Tuning an antibody against a bacterial arylsulfate sulfotransferase

An asparagine in a short loop between two helices sat at the heart of this binding site, with a pair of glutamates just before it. The target was a bacterial protein annotated as an arylsulfate sulfotransferase, possibly one domain of it, and the binder was an antibody Fv. None of these antibodies was made or tested, so every structure and outcome here is a computed prediction.

Target sequence: MIRKHSTTLHGHRTSFTLEDEFWQELRLIAEERNISLAALIAEIDDGRAAESNLSSALRVHVFHRLKNKLS

Starting antibody: VH: QVQLVQSGAEVKKPGSSVKVSCKASGGTSSKIIISWVRQAPGQGLEYLGEVFPPTNYINYNKKFKGRVTITADKSTSTAYMELSSLRSEDTAVYYCARSEVDVDTDTNYLDYWGQGTMVTVSS VL: DVVMTQSPLSLPVTLGQPASISCRSSQSLVHKYYDTRLNWFQQRPGQSPRRLIYKVSDRDSGVPDRFSGSGSGTDFTLKISRVEAEDVGVYYCMQNTHTPPTFGQGTKLEIK

A model of the two together, with the target as the first chain:
């Protein structure tokens, strides 16, 4: 299921849409690093290329995590 | 109530290995990080590494990465730390400690400790 | 690695008097994405460490309010407003803002 999510990034509310499967993997990544989910999203947002949107950057982050676990 | 129960004291010769276990029991959440910290006699605390058993994500202190191996068994809620090529300087109490993970709060790093396992390295 | 330096290393105190322990980090514990992760642990004689304070100033459940933490950046303090006999032990600061987590050398609190 795709759902709208919101978080505060650098003092501003930011909204994005994300499939539940990707959302759950982002929570696991935050748990592994023992940081808040908001902090993880801010980190990914700060590191993304200017031409990518946040939802895409989050999905790519999850993809690379899952790919690395298989190797 | 949470309990971390460690395996018993060990006496080892230089050059050998030791493997210490840490079993989580009680009302423990399945989402915990198990960390390993040691304390040489009369000295301070030193972090060795940690594991997040649900994903088997492991971090090592680089100082020990070549000699420390950390593993976990989710089915028994048990984490293990193995230290190889033992030296007399490795004589210490080895603790496991937990962090109960909740990404909505930041309140739980090393908030409960096992009883410790004395490892003595002598010839 | 971040070096945590405690002062004093030995702290004899008269019962009922205040005590203060300083902890200084070799680099800032301010993080761009999350709160400062500076913690204080108590280790009573013959026991495992017990966390007292997390996030600089937040007390763990069951920790008496005579314990307080403060500080920011590189300078942090643990205070005991009135030392009791049960407070004897070694106190450690620890940071886990930076990898790896690192501990101070410890401060041994003794009753005169």
């Amino acid at each position: 299921m795709i759902r709208k999510h919101s978080t505060t990034l650098h003092g501003h509310r930011t909204s994005f849409t994300l499939e539940d499967e990707f959302w759950q993997e982002l929570r696991l990544i935050a748990e592994e690093r023992n940081i808040s989910l908001a902090a993880l999203i801010a980190e990914i947002d700060d590191g993304r290329a200017a031409e990518s949107n946040l939802s895409s950057a989050l999905r790519v982050h999850v993809f690379h995590r899952l790919k690395n676990k298989l190797s | 109530q949470v309990q971390l129960v460690q395996s018993g004291a060990e006496v080892k010769k230089p050059g050998s290995s030791v493997k210490v276990s840490c079993k989580a029991s009680g009302g423990t959440s399945s989402k915990i990080i198990i960390s390993w910290v040691r304390q040489a006699p009369g000295q301070g605390l030193e972090y060795l590494g940690e594991v997040f058993p649900p994903t088997n994500y492991i971090n090592y202190n680089k100082k020990f990465k070549g000699r420390v191996t950390i593993t976990a068994d989710k089915s028994t809620s048990t984490a293990y730390m193995e230290l190889s090529s033992l030296r007399s300087e490795d004589t210490a109490v080895y603790y496991c400690a937990r962090s109960e993970v909740d990404v909505d709060t930041d309140t739980n790093y090393l908030d409960y400790w096992g009883q410790g396992t004395m490892v003595t390295v002598s010839s | 690695d971040v070096v945590m330096t405690q002062s004093p290393l030995s702290l004899p105190v008269t019962l009922g008097q205040p005590a203060s322990i300083s902890c200084r980090s070799s680099q800032s514990l301010v993080h761009k994405y999350y709160d400062t992760r500076l913690n204080w642990f108590q280790q009573r004689p013959g026991q495992s460490p017990r966390r007292l304070i997390y996030k600089v100033s937040d007390r763990d459940s069951g920790v008496p309010d005579r314990f307080s933490g403060s500080g920011s950046g590189t300078d942090f303090t643990l205070k005991i407003s009135r030392v009791e006999a049960e407070d004897v032990g070694v106190y450690y600061c620890m940071q886990n803002t930076h990898t790896p987590p690192t501990f101070g050398q410890g401060t041994k609190l003794e009753i005169k």

Residues are numbered sequentially along each chain, not by an antibody scheme. At the start, that asparagine, target Asn34, lay against heavy-chain Ile33, while light-chain Arg37 hydrogen-bonded to its backbone. The heavy chain gathered around target Glu31 and Glu32, and the light chain covered the next helix as far as target Asp46. A script chose the mutations, building each variant on the running best.

Once heavy-chain Glu100 was changed to Asp, the antibody was predicted to grip the target far more loosely than the starting design. Glu100, in CDR-H3, had made no lasting contact with the target, and the variant could not be placed with confidence. The contacts did not explain the loss, and the mutation was dropped.

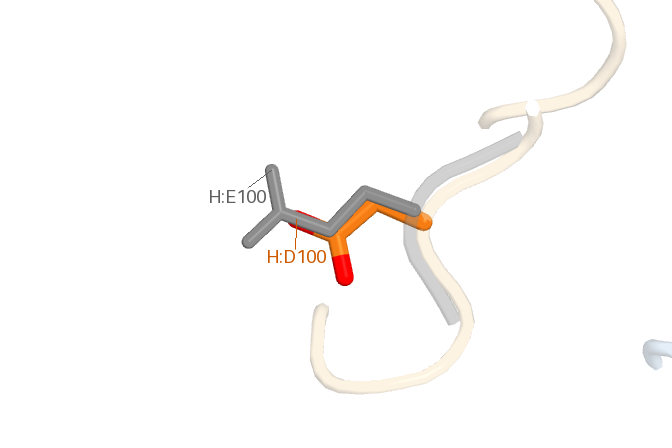
Heavy-chain Glu100 to Asp is overlaid on the earlier pose, with the old side chain gray and the new one orange, while target residues, in close-ups that include them, are blue. The close-ups each come from a single predicted structure, whose polar contacts are dashed; the text counts only contacts that most of the models share.

With heavy-chain Asp104 to Glu, the modelled antibody held the target more firmly. This CDR-H3 aspartate had only grazed target Arg27, whereas glutamate formed a salt bridge with it. The extra methylene probably made the positive charge easier to reach from this version of the loop. The variant became the running best.

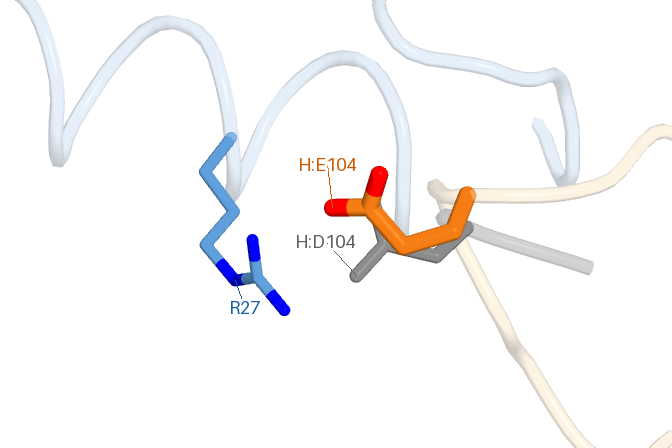
Heavy-chain Asp104 to Glu is shown beside target Arg27.

The predicted effect of heavy-chain Phe52 to Ile and Thr107 to Arg, with light-chain Tyr33 to Leu, was a large loss of binding. Heavy-chain Phe52 had rested on target Glu31 and Glu32, while Thr107 had just brushed target Asn34. Light-chain Tyr33 had lain across target Ala39, Ala42, Glu43 and Asp46, hydrogen-bonding to the last. No reliable pose emerged, and the variant was discarded. Losing two aromatic rings was a plausible cause, though neither was tested alone.

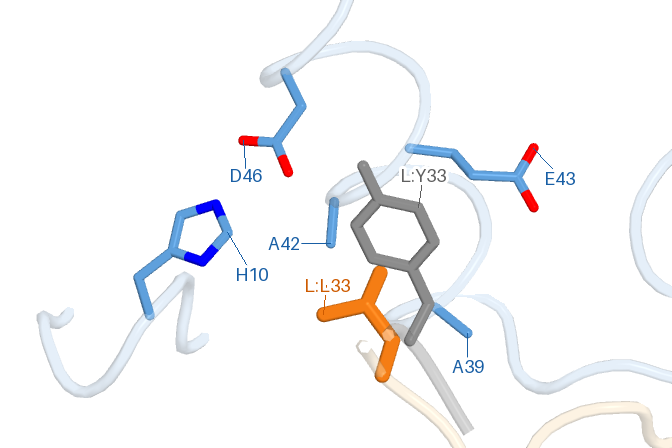
Light-chain Tyr33 to Leu is overlaid on the earlier pose near target Ala39, Ala42, Glu43 and Asp46.

The heavy-chain Glu100 to Asp variant, now built alongside Glu104, again showed sharply reduced predicted binding. Here Glu100 had made glancing contact with target Asn34, and with Asp the pose became uncertain. So faint a contact hardly accounted for the result, which may have reflected the shape of CDR-H3. The running best stood.

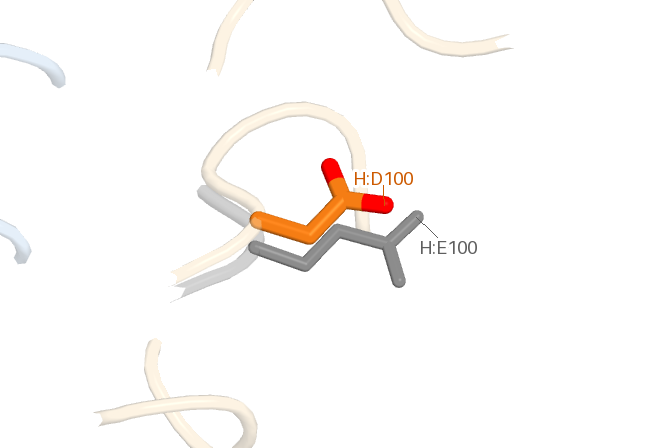
Heavy-chain Glu100 to Asp is overlaid on the earlier design's pose.

Heavy-chain Glu100 to Asp, Asn108 to Gly and Asp111 to Gln together gave an antibody computed to bind more strongly than the running best. Neither Asp100 nor Gln111 held a steady target contact, and Gly108 kept the backbone hydrogen bond that Asn108 had made to target Asn34. Nearby, heavy-chain Val101 newly settled against that asparagine. The companion mutations apparently let the loop accommodate Asp100, although their shares could not be separated. All three were carried forward.

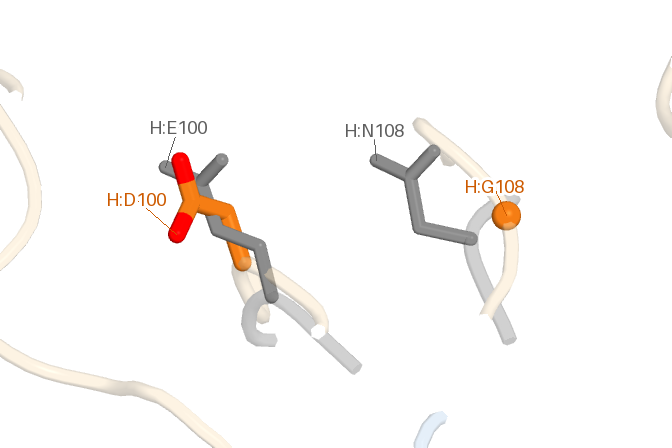
Heavy-chain Asn108 to Gly and Glu100 to Asp are shown in close-up.

Once heavy-chain Ile33 to Asn was combined with light-chain Tyr33 to Met and Tyr34 to Leu, the expected grip was far looser, and no convincing pose was found. The isoleucine had leaned on target Asn34, light-chain Tyr34 on target Ile35, and light-chain Tyr33 along the following helix. Methionine has no hydroxyl to offer target Asp46, and both rings were gone, so the light-chain patch probably suffered. None of these mutations was kept.

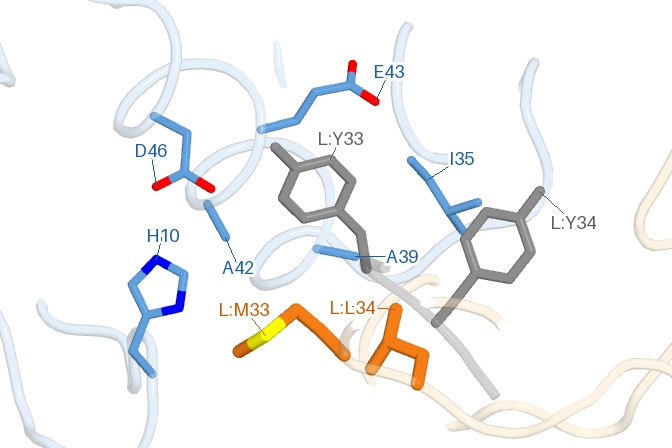
Light-chain Tyr33 to Met and Tyr34 to Leu are overlaid on the earlier pose near target Ile35, Ala39, Glu43 and Asp46.

With heavy-chain Lys31 to Arg, Ile33 to Arg and Val101 to Pro, the antibody was predicted to hold the target more firmly. In CDR-H1, Arg31 preserved the salt bridge to target Glu31 and shifted its packing to target Leu28. Heavy-chain Arg33 traded contact with target Asn34 for hydrogen bonds to the backbone of target Glu31 and Glu32. Carbonyls near the end of a helix often lack partners, which may be why arginine suited this spot. Heavy-chain Pro101 stayed against target Glu31 but let go of Asn34. The trio entered the running best, with the credit shared.

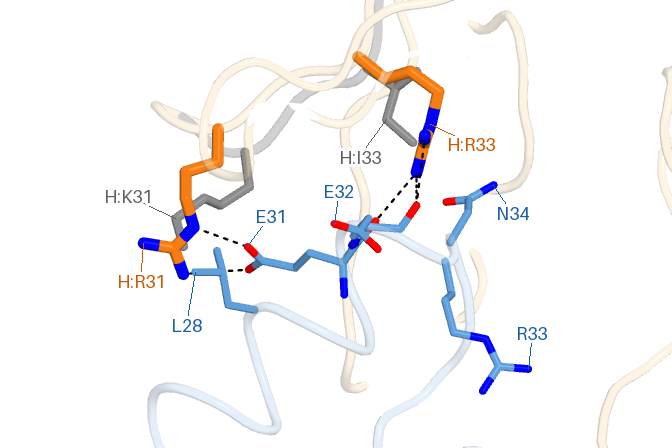
Heavy-chain Ile33 to Arg and Lys31 to Arg are shown with target Leu28, Glu31, Glu32 and Asn34.

The computed effect of heavy-chain Pro101 to Lys, with light-chain Arg37 to Trp and Asn96 to Thr, was greatly reduced engagement. Lys101 still touched target Glu31 and added a hydrogen bond to target Asn34. However, Trp37 lost the bond to that asparagine's backbone, Thr96 lost a faint contact with it, and heavy-chain Val103 lost its backbone-to-backbone hydrogen bond with target Leu37. The missing backbone bonds may have outweighed the packing gained elsewhere. The variant was set aside.

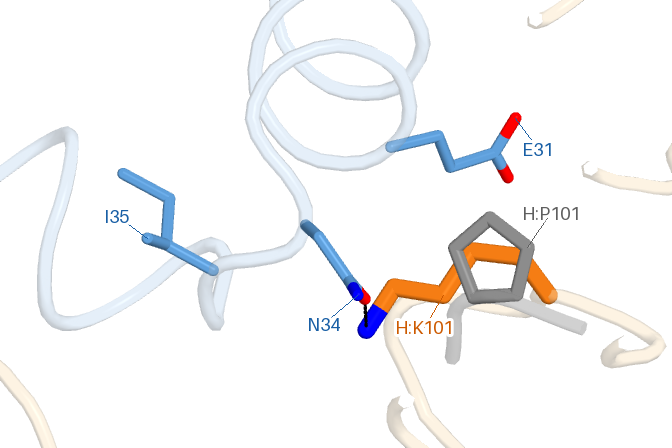
Heavy-chain Pro101 to Lys is shown with target Glu31, Asn34 and Ile35.

The heavy-chain Thr55 to Lys variant showed much weaker predicted binding and was dropped. This CDR-H2 threonine had nestled against target Leu28 and Glu32 and hydrogen-bonded to the glutamate. Lysine kept the leucine contact and reached target Glu25 for a salt bridge, but left Glu32. The short hydroxyl-bearing side chain was seemingly worth more than a new charge pair.

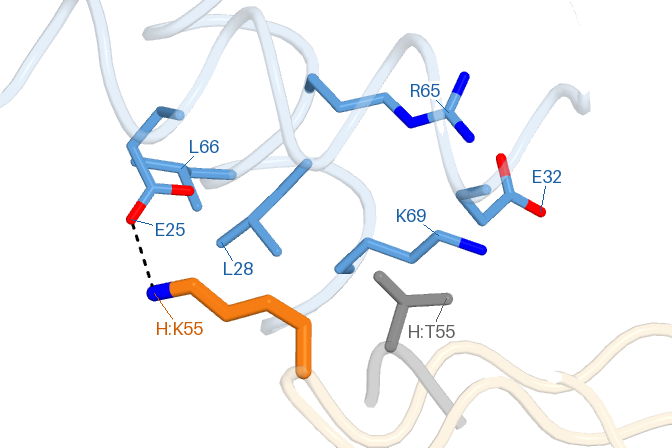
Heavy-chain Thr55 to Lys is shown with target Glu25, Leu28, Glu32, Arg65 and Lys69.

Heavy-chain Arg31 to Asn, Val103 to Lys and Glu104 to Gln gave an antibody expected to bind more weakly than the running best. Asn31 made a hydrogen bond to target Glu31 in place of a salt bridge, and Gln104 lost target Arg27. Valine had fitted among target Arg27, Ala30, Glu31 and Leu37, whereas lysine gave up that packing and the backbone bond, and put a positive charge near the arginine. Heavy-chain Gly108 also lost its bond to target Asn34. Poorer charge matching probably contributed, and the running best stayed.

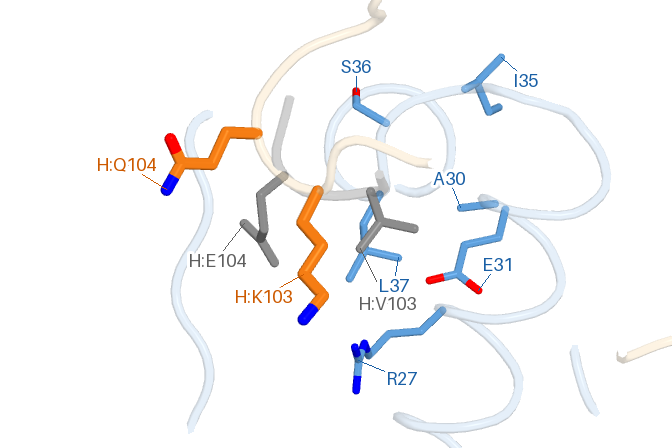
Heavy-chain Val103 to Lys and Glu104 to Gln are shown with target Arg27, Ala30, Glu31 and Leu37.

Once heavy-chain Ile32 to Leu, Arg33 to Ile and Asp100 to Glu were made, the modelled grip loosened. Heavy-chain positions 32 and 100 had no stable target contact before or after. Ile33 returned to target Asn34 but could not replace arginine's hydrogen bonds to the target backbone, and heavy-chain Arg31 and Thr55 each lost some packing. This pointed to the value of those bonds without isolating it. The variant was not kept.

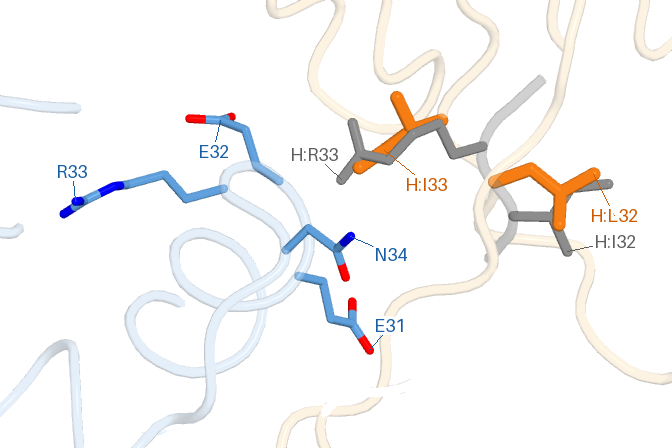
Heavy-chain Arg33 to Ile and Ile32 to Leu are shown with target Glu31 through Asn34.

With heavy-chain Thr55 to Arg, the antibody held the target less firmly in the prediction. Arginine formed salt bridges with target Glu25 and Glu32 and touched more surface than threonine had, but it also came close to the positive target residues Arg65 and Lys69. Since lysine had fared poorly too, a long cation seemed ill suited to this patch of mixed charge. Threonine stayed.

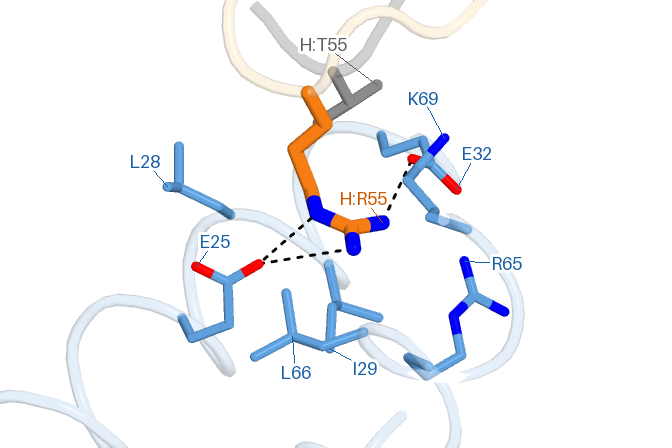
Heavy-chain Thr55 to Arg is shown with target Glu25, Leu28, Glu32, Arg65 and Lys69.

Heavy-chain Glu104 to Asp, with light-chain Val30 to Asp and His98 to Asp, left predicted engagement comparable to the running best, which was retained. Neither light-chain position made steady target contact in either form. This time Asp104 did form the salt bridge with target Arg27, suggesting that in the remodelled loop the charge mattered more than the length.

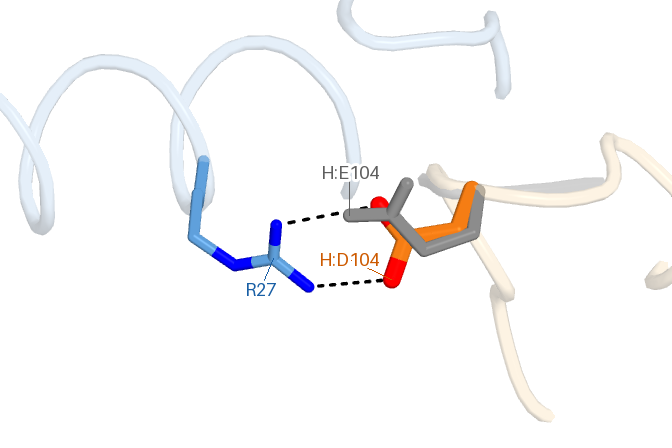
Heavy-chain Glu104 to Asp is shown beside target Arg27.

The heavy-chain Gly108 to His variant showed essentially unchanged computed binding and was not adopted. Like asparagine and glycine before it, histidine bonded to target Asn34 through its backbone, which probably explained the tolerance. Glycine's special flexibility did not appear necessary.

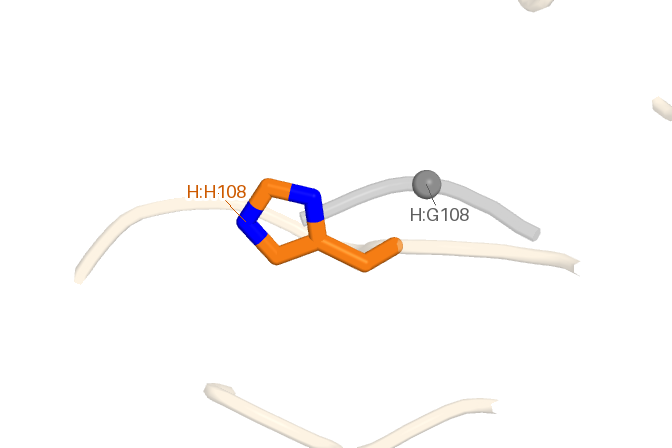
Heavy-chain Gly108 to His is shown in close-up.

Heavy-chain Pro54 to Tyr and Val103 to Tyr, with light-chain Asn96 to Gln, gave an antibody predicted to bind more weakly. Tyr54 made fuller contact with target Leu28, while Gln96 lost a slight touch on target Asn34. Tyr103 kept the backbone bond to target Leu37 and hydrogen-bonded to target Arg27, but no longer met target Ala30, and heavy-chain Glu104 lost its salt bridge. The bulky ring may have disrupted that pairing. The variant was discarded.

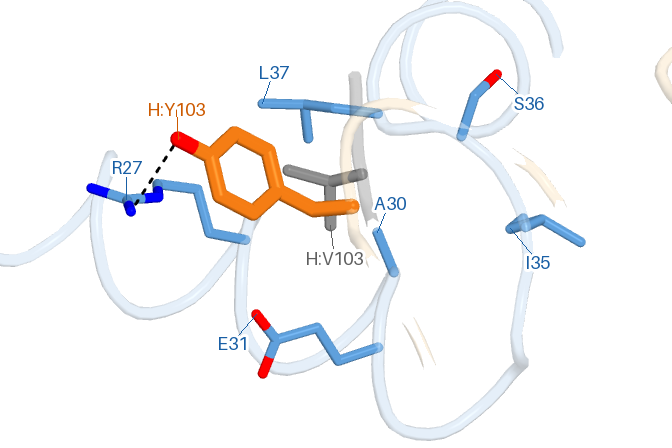
Heavy-chain Val103 to Tyr is shown with target Arg27, Ala30, Glu31 and Leu37.

Once heavy-chain Arg33 to His and Phe52 to Asn were made alongside light-chain Asn96 to Gln, the predicted grip was far looser, with no trustworthy pose. Both original heavy-chain residues had engaged target Glu31 and Glu32, while the light-chain asparagine had only skimmed target Asn34. Histidine lacks arginine's reach and asparagine lacks phenylalanine's broad face, so the hold on that helix likely suffered. The running best stood.

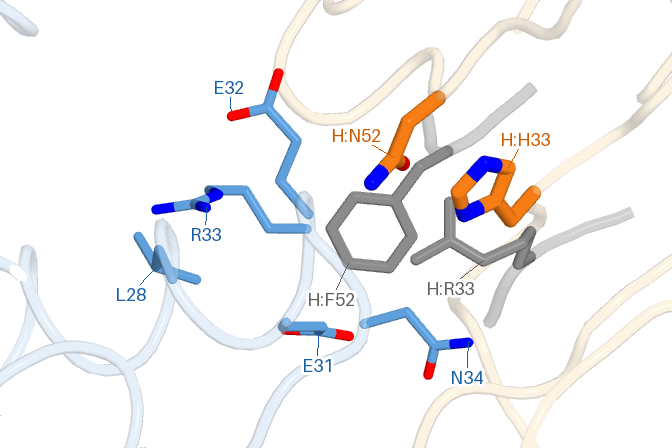
Heavy-chain Arg33 to His and Phe52 to Asn are shown with target Leu28, Glu31, Glu32 and Asn34.

With heavy-chain Arg31 to Lys and Arg33 to Ile, plus light-chain Tyr34 to Gly, the modelled antibody held the target far less firmly and could not be positioned reliably. The arginines had engaged target Leu28, Glu31 and Glu32, and the tyrosine had covered target Ile35. Both heavy-chain replacements had been present in the starting complex, so removing the ring may have deepened the loss. This variant was also dropped.

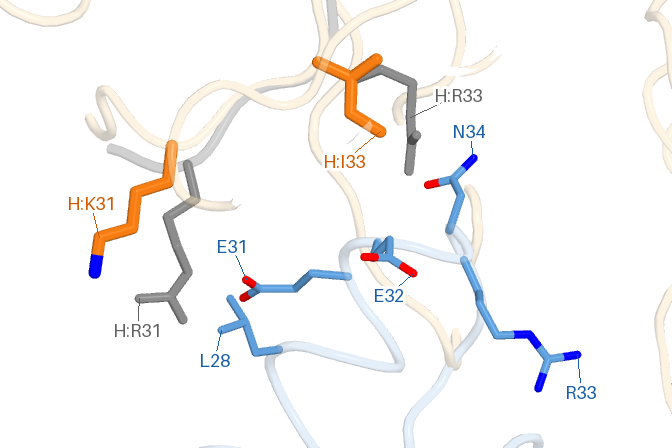
Heavy-chain Arg31 to Lys and Arg33 to Ile are overlaid on the earlier pose near target Leu28, Glu31, Glu32 and Asn34.

The overall best design carried heavy-chain Lys31 to Arg, Ile33 to Arg, Glu100 to Asp, Val101 to Pro, Asp104 to Glu, Asn108 to Gly and Asp111 to Gln, with the light chain unchanged. It was predicted to bind far better than the start, with moderate confidence in its modelled interface.

Final antibody: VH: QVQLVQSGAEVKKPGSSVKVSCKASGGTSSRIRISWVRQAPGQGLEYLGEVFPPTNYINYNKKFKGRVTITADKSTSTAYMELSSLRSEDTAVYYCARSDPDVETDTGYLQYWGQGTMVTVSS VL: DVVMTQSPLSLPVTLGQPASISCRSSQSLVHKYYDTRLNWFQQRPGQSPRRLIYKVSDRDSGVPDRFSGSGSGTDFTLKISRVEAEDVGVYYCMQNTHTPPTFGQGTKLEIK

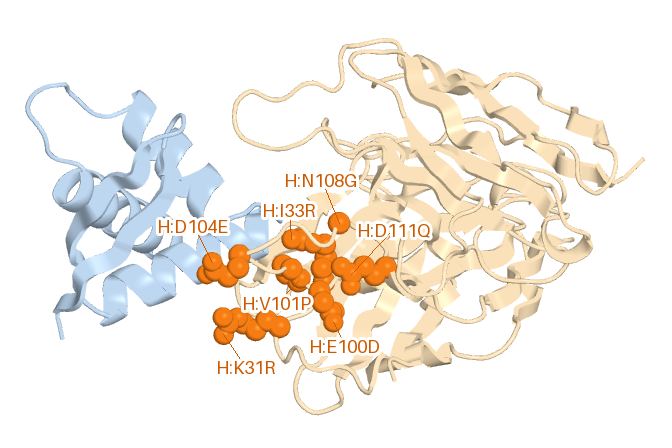
The whole final complex is shown with the target pale blue, the antibody pale orange and the side chains that differ from the start as orange spheres.

The predictions favored a binder that surrounded target Glu31 and Glu32, with arginines at heavy-chain 31 and 33 supplying a salt bridge and bonds to the target backbone. Aromatic rings at heavy-chain 52 and 57, proline at 101 and a small hydrogen-bonding threonine at 55 completed that patch. Near target Arg27 and Leu37, they favored a compact hydrophobic residue at heavy-chain 103 and an acid at 104 able to reach the arginine. Target Asn34 was held by light-chain Arg37 and the backbone of heavy-chain 108, while light-chain Tyr33 and Tyr34 covered the adjoining surface and light-chain Lys32 paired with target Asp46.

The predictions disfavored long positive side chains at heavy-chain 55, and Asp at heavy-chain 100 without its accompanying loop mutations. On the less direct evidence of combined mutations, they also argued against charge or bulk at heavy-chain 103, removing the interface rings, and giving up hydrogen bonds to the target backbone, even in exchange for new contacts.